Interviewer: The target is a bacterial HTH hxlR-type domain-containing protein: MTKKISNSEKLFHCPVEATLSQIGGKYKMIILCHLIHDGTLRYNELQKYIPQATAKMLTQQLKELEHDGIIHRKVYPVVPPKTEYSLTERGKTLTDIIHSMRDWGRKYMAGSFEE

The starting nanobody, numbered sequentially along its chain, is: QVQLQESGGGLVQPGGSLRLSCAASGSTSDIFDMGWYRQVPGKERELVATIYSKGATSFADSARGRFTISRGNAKNTVYLQMNNLKPEDTAVYYCWSERLRGGYKMTWGQGTQVTVSS

Predicted complex (target, then binder):
Amino acid sequence: MTKKISNSEKLFHCPVEATLSQIGGKYKMIILCHLIHDGTLRYNELQKYIPQATAKMLTQQLKELEHDGIIHRKVYPVVPPKTEYSLTERGKTLTDIIHSMRDWGRKYMAGSFEE
Amino acid sequence: QVQLQESGGGLVQPGGSLRLSCAASGSTSDIFDMGWYRQVPGKERELVATIYSKGATSFADSARGRFTISRGNAKNTVYLQMNNLKPEDTAVYYCWSERLRGGYKMTWGQGTQVTVSS
């Protein structure tokens, strides 16, 4: 019997719970939308693109996505420091889920969006 | 600001084809997804097709298999190819575009009439 490997080391009650353990969070799916669109982004670009997120929240959710193997973080040893983020191969597998979430929102939540 | 201009609507017999075009202008670098919805007077609008920023597509069940959506060379133009048209496809078709950076904005055009009748 093949054991599934989980970054959380927790057994889950159902697959939806397991998925949410890695992509649940206020900004995680929004971060992934930007990385799918732009490929590689610097930390400062993510701050600009998601201005509703505090720096603390953005940093924490990027750390969690990196820990769960969904994004790759590259730090360049330059002055000033440069940090870039991109999707891993595992992270790219979430693209269809993200598209479905956006379509559902467009269809059922029209009129609920701030600008 | 993004502005959208639809074209290509018209009268067609059942079984026929039409190709709708949507040209985006203005601040187009912020556009994420684009697509089409349609509306029959007196009914709620229906999302017909989406083309995501990297080219993947999705369709309503009523359109799947008969319609395709694509981007033009400049990527600021989106096409809806409609084949095997049926009377129930009669509607006003609206192009839409979506921005997410720095706040959500959905923009749509003035619409183009598609009429399928014998």
């Amino acid at each position: 019997m093949t054991k599934k490997i989980s970054n959380s080391e927790k057994l889950f009650h159902c697959p939806v719970e397991a998925t949410l353990s890695q992509i649940g969070g206020k900004y995680k799916m929004i971060i992934l939308c930007h990385l799918i669109h732009d490929g590689t982004l610097r930390y400062n670009e993510l701050q600009k693109y998601i201005p509703q997120a505090t720096a603390k929240m953005l940093t924490q959710q990027l750390k969690e996505l990196e820990h769960d193997g969904i994004i790759h973080r590259k730090v360049y040893p330059v002055v000033p420091p440069k940090t870039e983020y991109s999707l891993t191969e595992r992270g790219k597998t979430l693209t269809d889920i993200i598209h479905s979430m956006r379509d559902w929102g467009r269809k059922y939540m029209a009129g609920s969006f701030e600008e | 600001q993004v502005q959208l201009q639809e074209s290509g609507g018209g009268l067609v017999q059942p079984g026929g084809s039409l190709r709708l075009s949507c040209a985006a202008s203005g601040s187009t670098s912020d556009i994420f997804d684009m697509g089409w919805y349609r509306q029959v007077p007196g009914k709620e609008r229906e999302l017909v097709a989406t083309i995501y920023s990297k080219g993947a597509t999705s369709f309503a069940d009523s359109a799947r298999g008969r319609f395709t959506i694509s981007r033009g060379n400049a990527k600021n133009t989106v096409y809806l190819q409609m084949n095997n048209l049926k009377p129930e496809d009669t509607a006003v078709y609206y192009c839409w575009s979506e921005r997410l950076r720095g706040g959500y904005k959905m923009t749509w055009g003035q619409g183009t009439q598609v009429t399928v009748s014998s």

Designer: All structures here, and all verdicts on whether a mutation helps, harms or preserves binding, are computed rather than measured.

Interviewer: The first step is S53T/R101Y. What do those residues touch?

Designer: In CDR2, S53 rests on target H37. In CDR3, R101 lies against target H34 and Y49 and forms a salt bridge with D38. The variant ranks worse and has no reliable pose. Tyrosine cannot keep that charge pairing, a possible cause, though T53 may contribute.

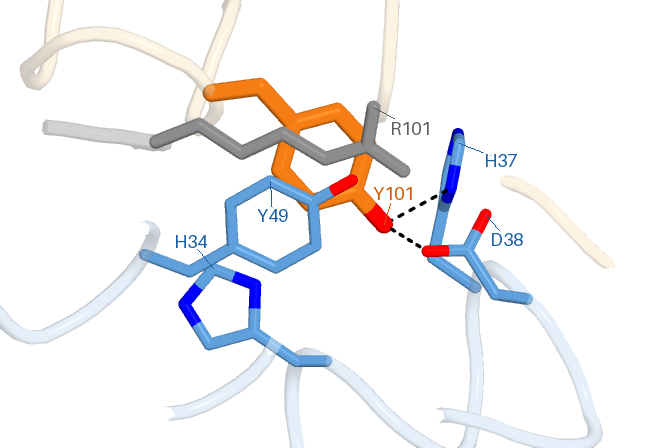
R101Y beside H34, H37, D38 and Y49, with the old side chain gray, the new one orange and target residues blue. Each close-up shows one of several predicted models, with close polar atoms joined by dashes; the text follows the consensus of the predictions, so the two can differ.

Interviewer: Back on the starting design, what about F32Y/D33Y in CDR1?

Designer: F32 contacts target H34 and H37, while D33 pairs with target R102 and R106. This is a poorer predicted binder, with an uncertain placement. I suspect the arginines miss their negative partner.

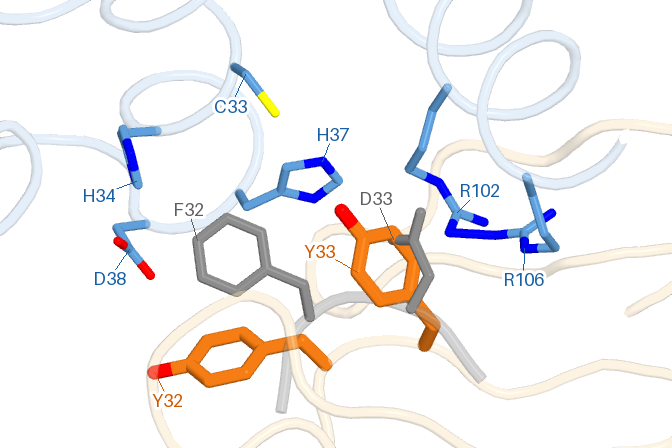
F32Y/D33Y near target C33, H34, H37, R102 and R106.

Interviewer: And T50S/Y104S?

Designer: T50, in CDR2, hydrogen-bonds to target D103, and Y104, in CDR3, leans on target F113. The pair ranks far worse, without a dependable model. Serine keeps a hydroxyl but offers less packing surface at both sites, which may be the cost.

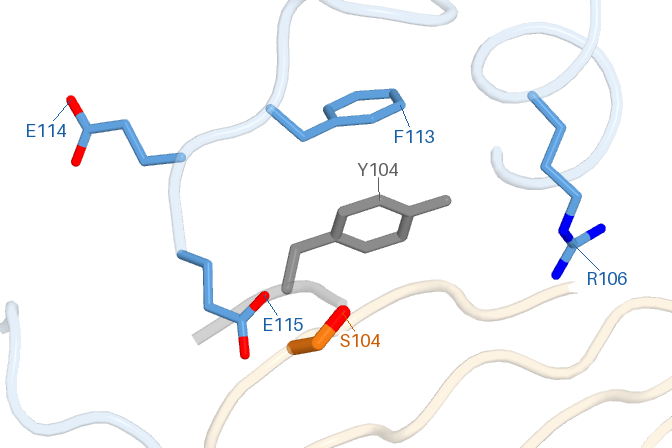
Y104S overlaid on the earlier pose, near target R106, F113, E114 and E115.

Interviewer: What happens with I31M/F32Y?

Designer: In CDR1, I31 only grazes target H37, and F32 sits against H34 and H37. The ranking is about the same. M31 stays marginal, while Y32 hydrogen-bonds to the backbone of target C33 and packs against H37 and R102. Perhaps offsetting this, binder R101 leaves target H34 and binder G102 loses its bond to target Y49. Tyrosine seems tolerable at 32, pointing to D33Y as the earlier problem. We keep the starting design.

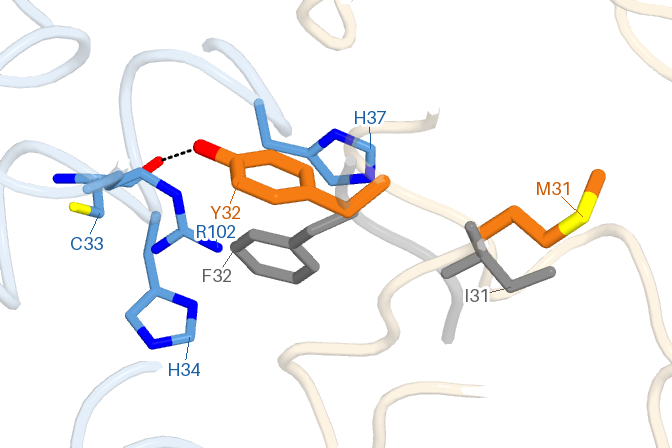
I31M/F32Y with target C33, H34, H37 and R102.

Interviewer: How does D33S/Y104I fare?

Designer: D33 bridges target R102 and R106, and Y104 contacts target F113. The mutations are predicted to destabilize the complex, and no trustworthy pose emerges. Losing the acid is again a plausible cause, though I cannot separate it from the isoleucine.

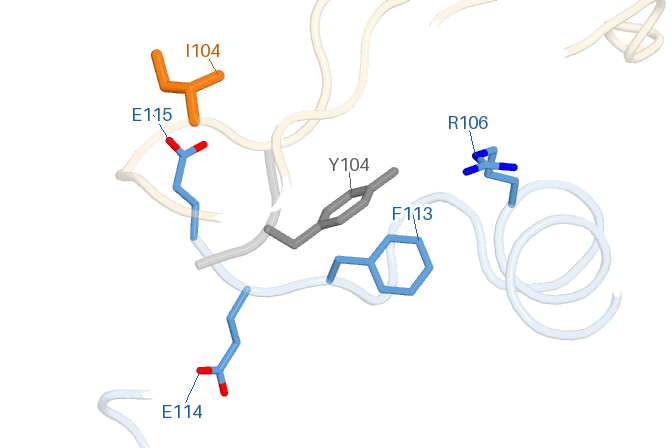
Y104I overlaid on the earlier pose, near target R106, F113, E114 and E115.

Interviewer: Next is T50S/G102I.

Designer: T50 bonds to target D103, and G102, in CDR3, makes a backbone-to-backbone hydrogen bond with target Y49. The result is a much poorer predicted binder whose position is unresolved. Branched isoleucine may restrict a bend that glycine allows, but T50S has now appeared in both large drops and is also suspect.

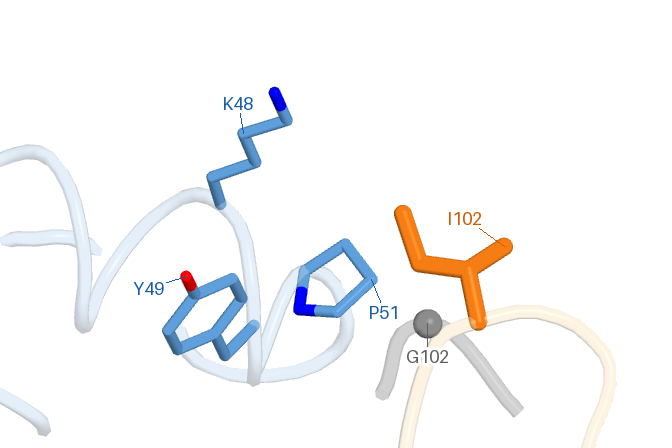
G102I near target K48, Y49 and P51.

Interviewer: What about Y52K/A56D in CDR2?

Designer: Y52 lies against target H99 and D103 and hydrogen-bonds to the latter, while A56 brushes H99. Predicted binding is essentially unchanged. K52 forms a salt bridge with target D103, and D56 finds no lasting partner. The nanobody shifts, bringing its framework residues Y37, R45 and L47 against target A110 or K107, while its F32 and K54 lose packing. The gains and losses seem to cancel, so the starting design stays.

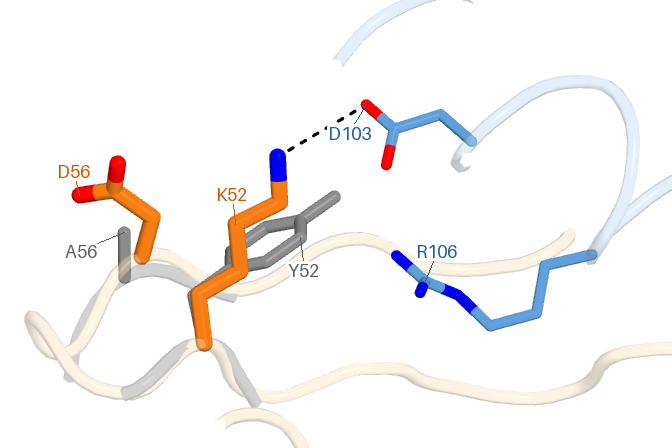
Y52K/A56D near target D103 and R106, with the old binder overlaid on the new pose.

Interviewer: And E98Q/Y104T in CDR3?

Designer: E98 forms salt bridges with target R102 and R106, and Y104 rests on target F113. This ranks far better and becomes the best design so far. Q98 hydrogen-bonds to target R106, and T104 bonds to the backbone of target E114, partly through its own backbone.

Binder F32 moves from target H34 and H37 to R102, and binder G102 releases target Y49. Meanwhile binder L100 reaches target H37, and binder R101 bonds to target H34. Threonine combines branching with a hydroxyl, unlike serine or isoleucine, which may suit the target's tail. Either mutation could be driving the gain.

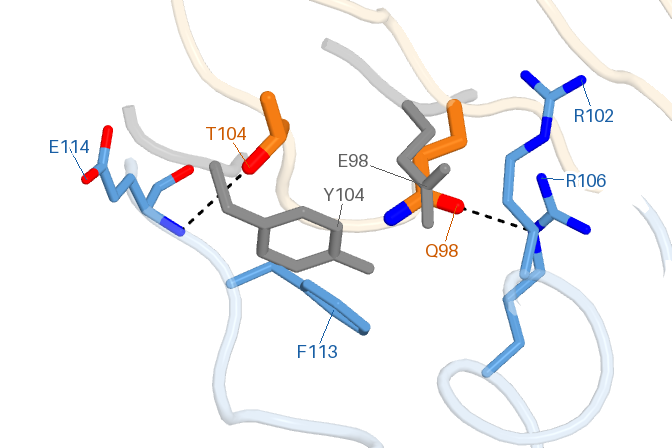
E98Q/Y104T with target R102, R106, F113 and E114.

Interviewer: Building on that, what does L100R/K105L do?

Designer: Both are in CDR3. L100 covers target H34 and H37, while K105 pairs with target E115 and bonds to E114 through the backbone. A large destabilization is predicted, with no credible pose. Putting charge on a packing site while removing it from a salt bridge probably suits neither.

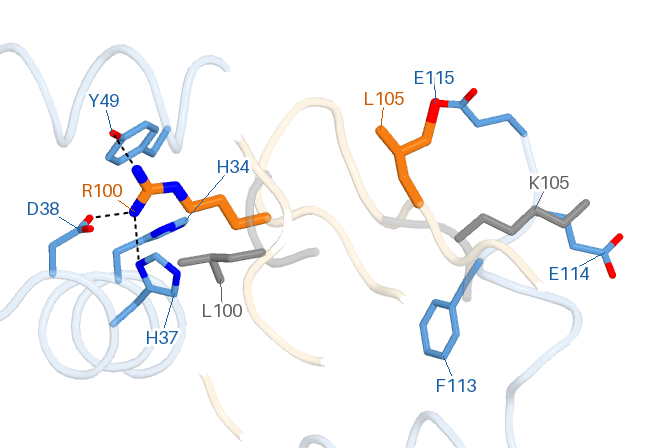
L100R/K105L near target H34, H37, D38, E114 and E115.

Interviewer: How about D33N/Y52E?

Designer: D33 pairs with target R102 and R106, and Y52 contacts target H99 and D103. The variant ranks far worse and cannot be placed with confidence. Asparagine keeps aspartate's shape without its charge, and glutamate may be repelled by target D103, where lysine found a partner.

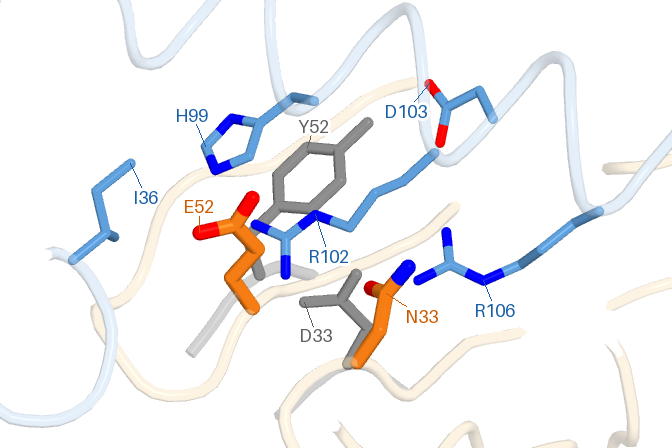
D33N/Y52E overlaid on the earlier pose, near target H99, R102, D103 and R106.

Interviewer: Then comes W96Y/R101W in CDR3.

Designer: W96 lies against target R106, and R101 engages target H34, D38 and Y49. This makes a much poorer predicted binder, and the pose is uncertain. The smaller ring at 96 may cover the arginine less well, and tryptophan at 101 cannot supply a salt bridge.

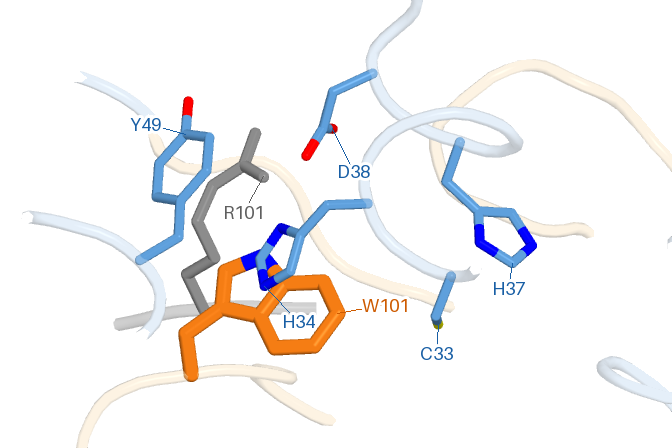
R101W near target H34, H37, D38 and Y49.

Interviewer: What of D30Y/L100S?

Designer: D30, in CDR1, skims target H37, and L100 packs against H34 and H37. The pair is predicted to destabilize the complex greatly. Y30 makes no consistent contact, and S100 hydrogen-bonds to target D38. Binder F32 regains target H37, while binder K54 loses target I36. The new bond probably cannot replace leucine's nonpolar cover over the histidines.

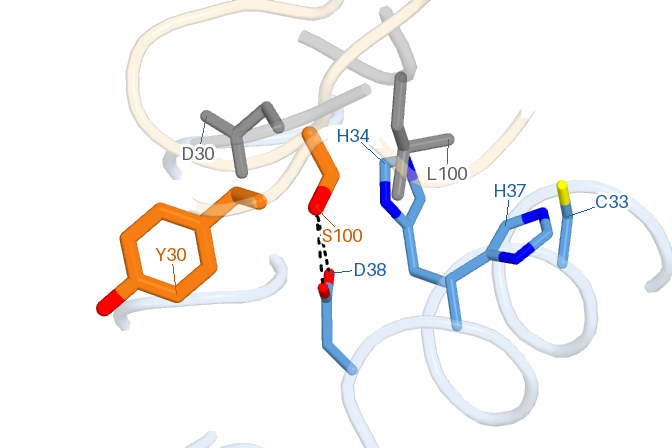
D30Y/L100S with target C33, H34, H37 and D38.

Interviewer: And D33Q/S58Y?

Designer: D33 holds target R102 and R106, whereas S58, in CDR2, now hardly reaches target D103. It ranks far worse, with no reliable structure to inspect. Glutamine again removes the charge at 33, although the bulky tyrosine could also interfere.

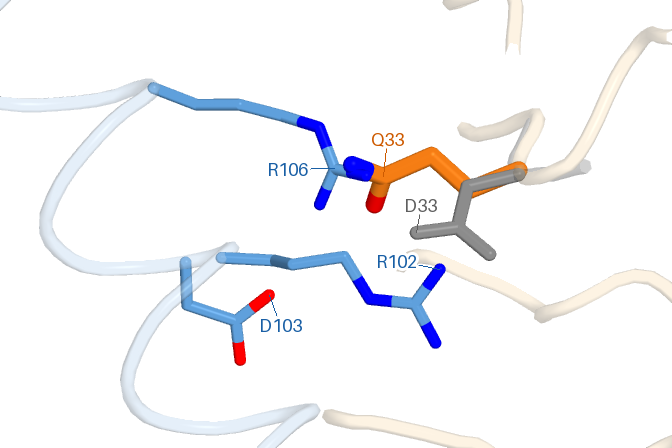
D33Q overlaid on the earlier pose, near target R102, D103 and R106.

Interviewer: Where does Y52F/K105R land?

Designer: Y52 hydrogen-bonds to target D103, and K105 binds target E114 and E115 in the model. The variant is a poorer predicted binder. F52 packs against target H99, R102 and D103 but lacks the hydroxyl for that bond. R105 keeps only a faint contact with target E114. Binder F32, Y37 and L47 gain contacts, apparently too little to offset the lost polar pairings and binder K54's departure from target I36.

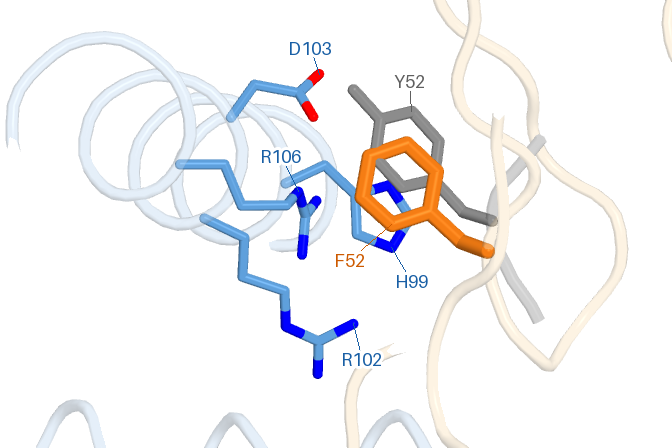
Y52F with target H99, R102, D103 and R106.

Interviewer: What about S53D/S58N in CDR2?

Designer: These serines only brush the target, S53 at H37 and S58 at D103. The mutations are predicted to stabilize the complex, so both join the best design so far. D53 packs against and hydrogen-bonds to target H37, and forms a salt bridge with target R102. N58 stays peripheral, so the added acid is the likelier explanation.

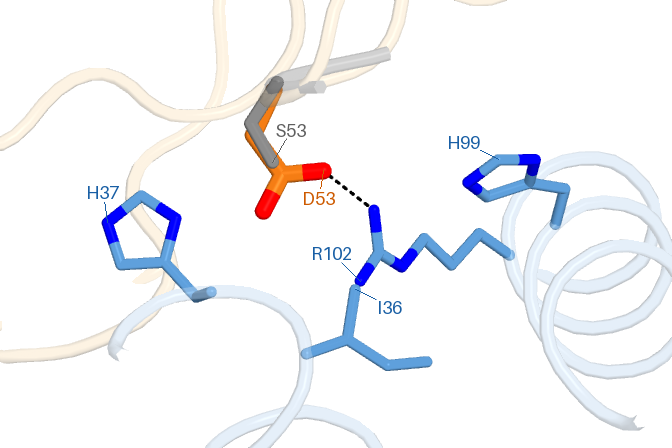
S53D with target I36, H37, H99 and R102.

Interviewer: From there, how does G103S/M106G do?

Designer: In CDR3, G103 lightly touches target E114 and E115, and M106 lies against target R106. This ranks far worse and gives no convincing pose. Glycine at 106 removes a packing side chain, while serine at 103 may constrain the loop.

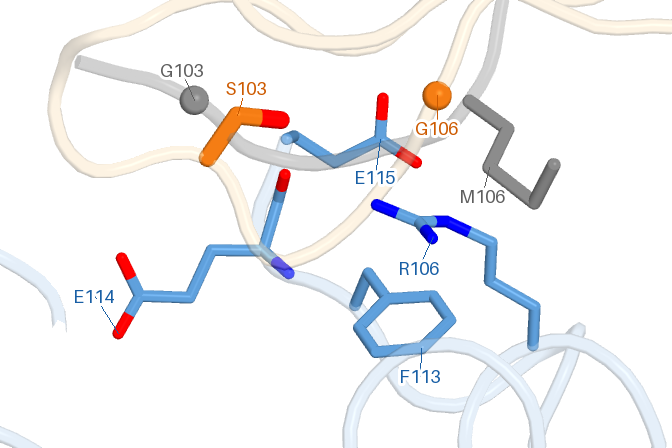
G103S/M106G overlaid on the earlier pose, near target R106, F113, E114 and E115.

Interviewer: And D33H/R101S?

Designer: D33 pairs with target R102 and R106, and R101 pairs with target D38 while contacting H34 and Y49. We get a far poorer predicted binder of uncertain orientation. Both sites lose their charge match, consistent with the earlier declines involving either position.

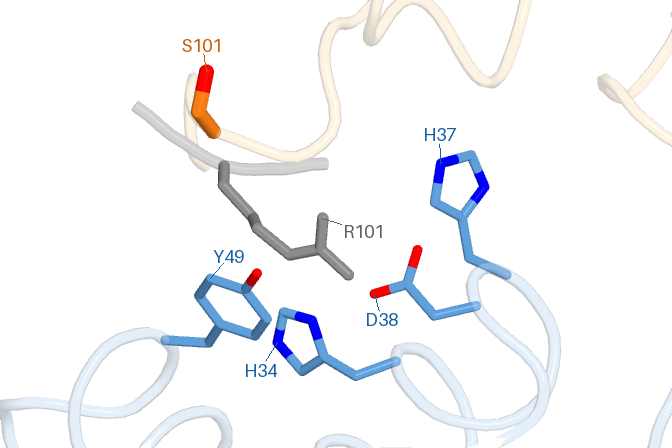
R101S overlaid on the earlier pose, near target H34, H37, D38 and Y49.

Interviewer: What happens with Y52V/G103L?

Designer: Y52 contacts target H99 and D103, and G103 sits at the edge of target E114 and E115. The prediction is a strongly destabilized complex. The nanobody shifts, with V52 merely grazing target R102 and R106 and L103 meeting target Y49. Some framework contacts appear, but binder D53 loses target H37 and binder F32 loses target R102. Valine cannot bond to target D103 as tyrosine or lysine can, and leucine may redirect CDR3.

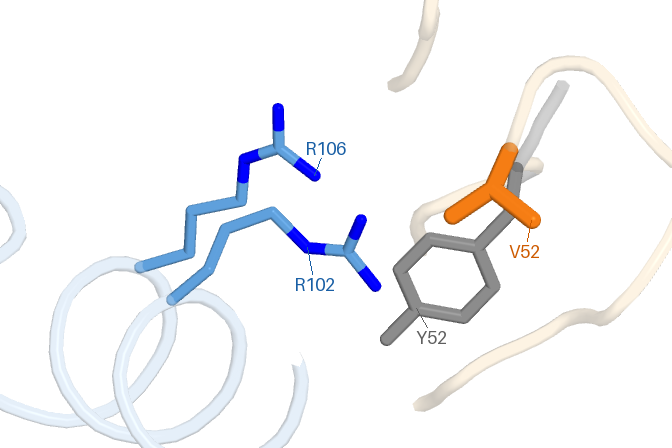
Y52V near target R102 and R106, with the old binder overlaid on the new pose.

Interviewer: How about F32W/N58G?

Designer: F32 rests on target R102, and N58 scarcely touches target D103. The pair ranks better and is kept. W32 spans target C33, H37 and R102, while G58 has no regular contact and binder K54 stops packing against target H37. The larger ring probably fills this site more fully, though glycine may contribute.

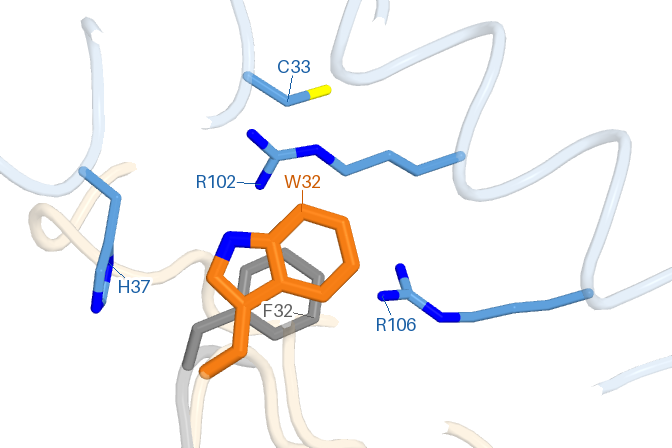
F32W with target C33, H37, R102 and R106.

Interviewer: Which design is best overall?

Designer: That last one, carrying F32W/S53D/S58G/E98Q/Y104T. It ranks far better than the start and has a confidently predicted interface.

Its sequence is: QVQLQESGGGLVQPGGSLRLSCAASGSTSDIWDMGWYRQVPGKERELVATIYDKGATGFADSARGRFTISRGNAKNTVYLQMNNLKPEDTAVYYCWSQRLRGGTKMTWGQGTQVTVSS

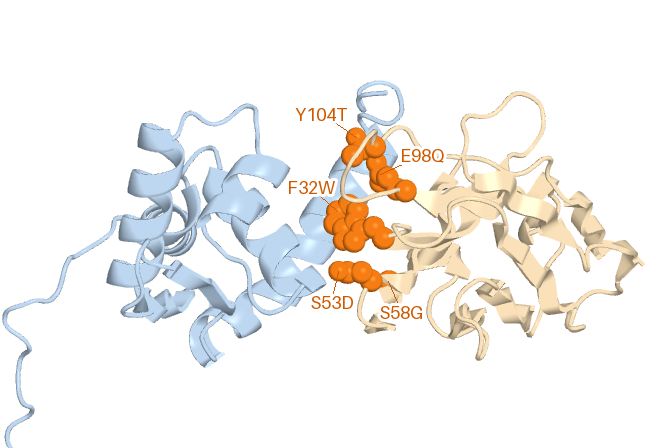
The final complex, with the target pale blue, the binder pale orange and side chains that differ from the start as orange spheres.

Interviewer: So what does this target want from a binder?

Designer: The predictions favor surrounding the target's helical R102 and R106 with acids at binder positions 33 and 53, packing from W32, W96 and M106, and a hydrogen bond from Q98. Target D103 suits hydrogen-bond donors, supplied by binder T50 and Y52. Around target H34, H37 and D38, they favor the binder's nonpolar L100 and positive R101. At the target's E114 and E115, they favor binder T104 and K105.

They argue against removing the charge at binder 33 or 101, making 100 polar, losing the donor at 52, or replacing the CDR3 glycines. Since the mutations all come in pairs, each single-position preference remains an inference.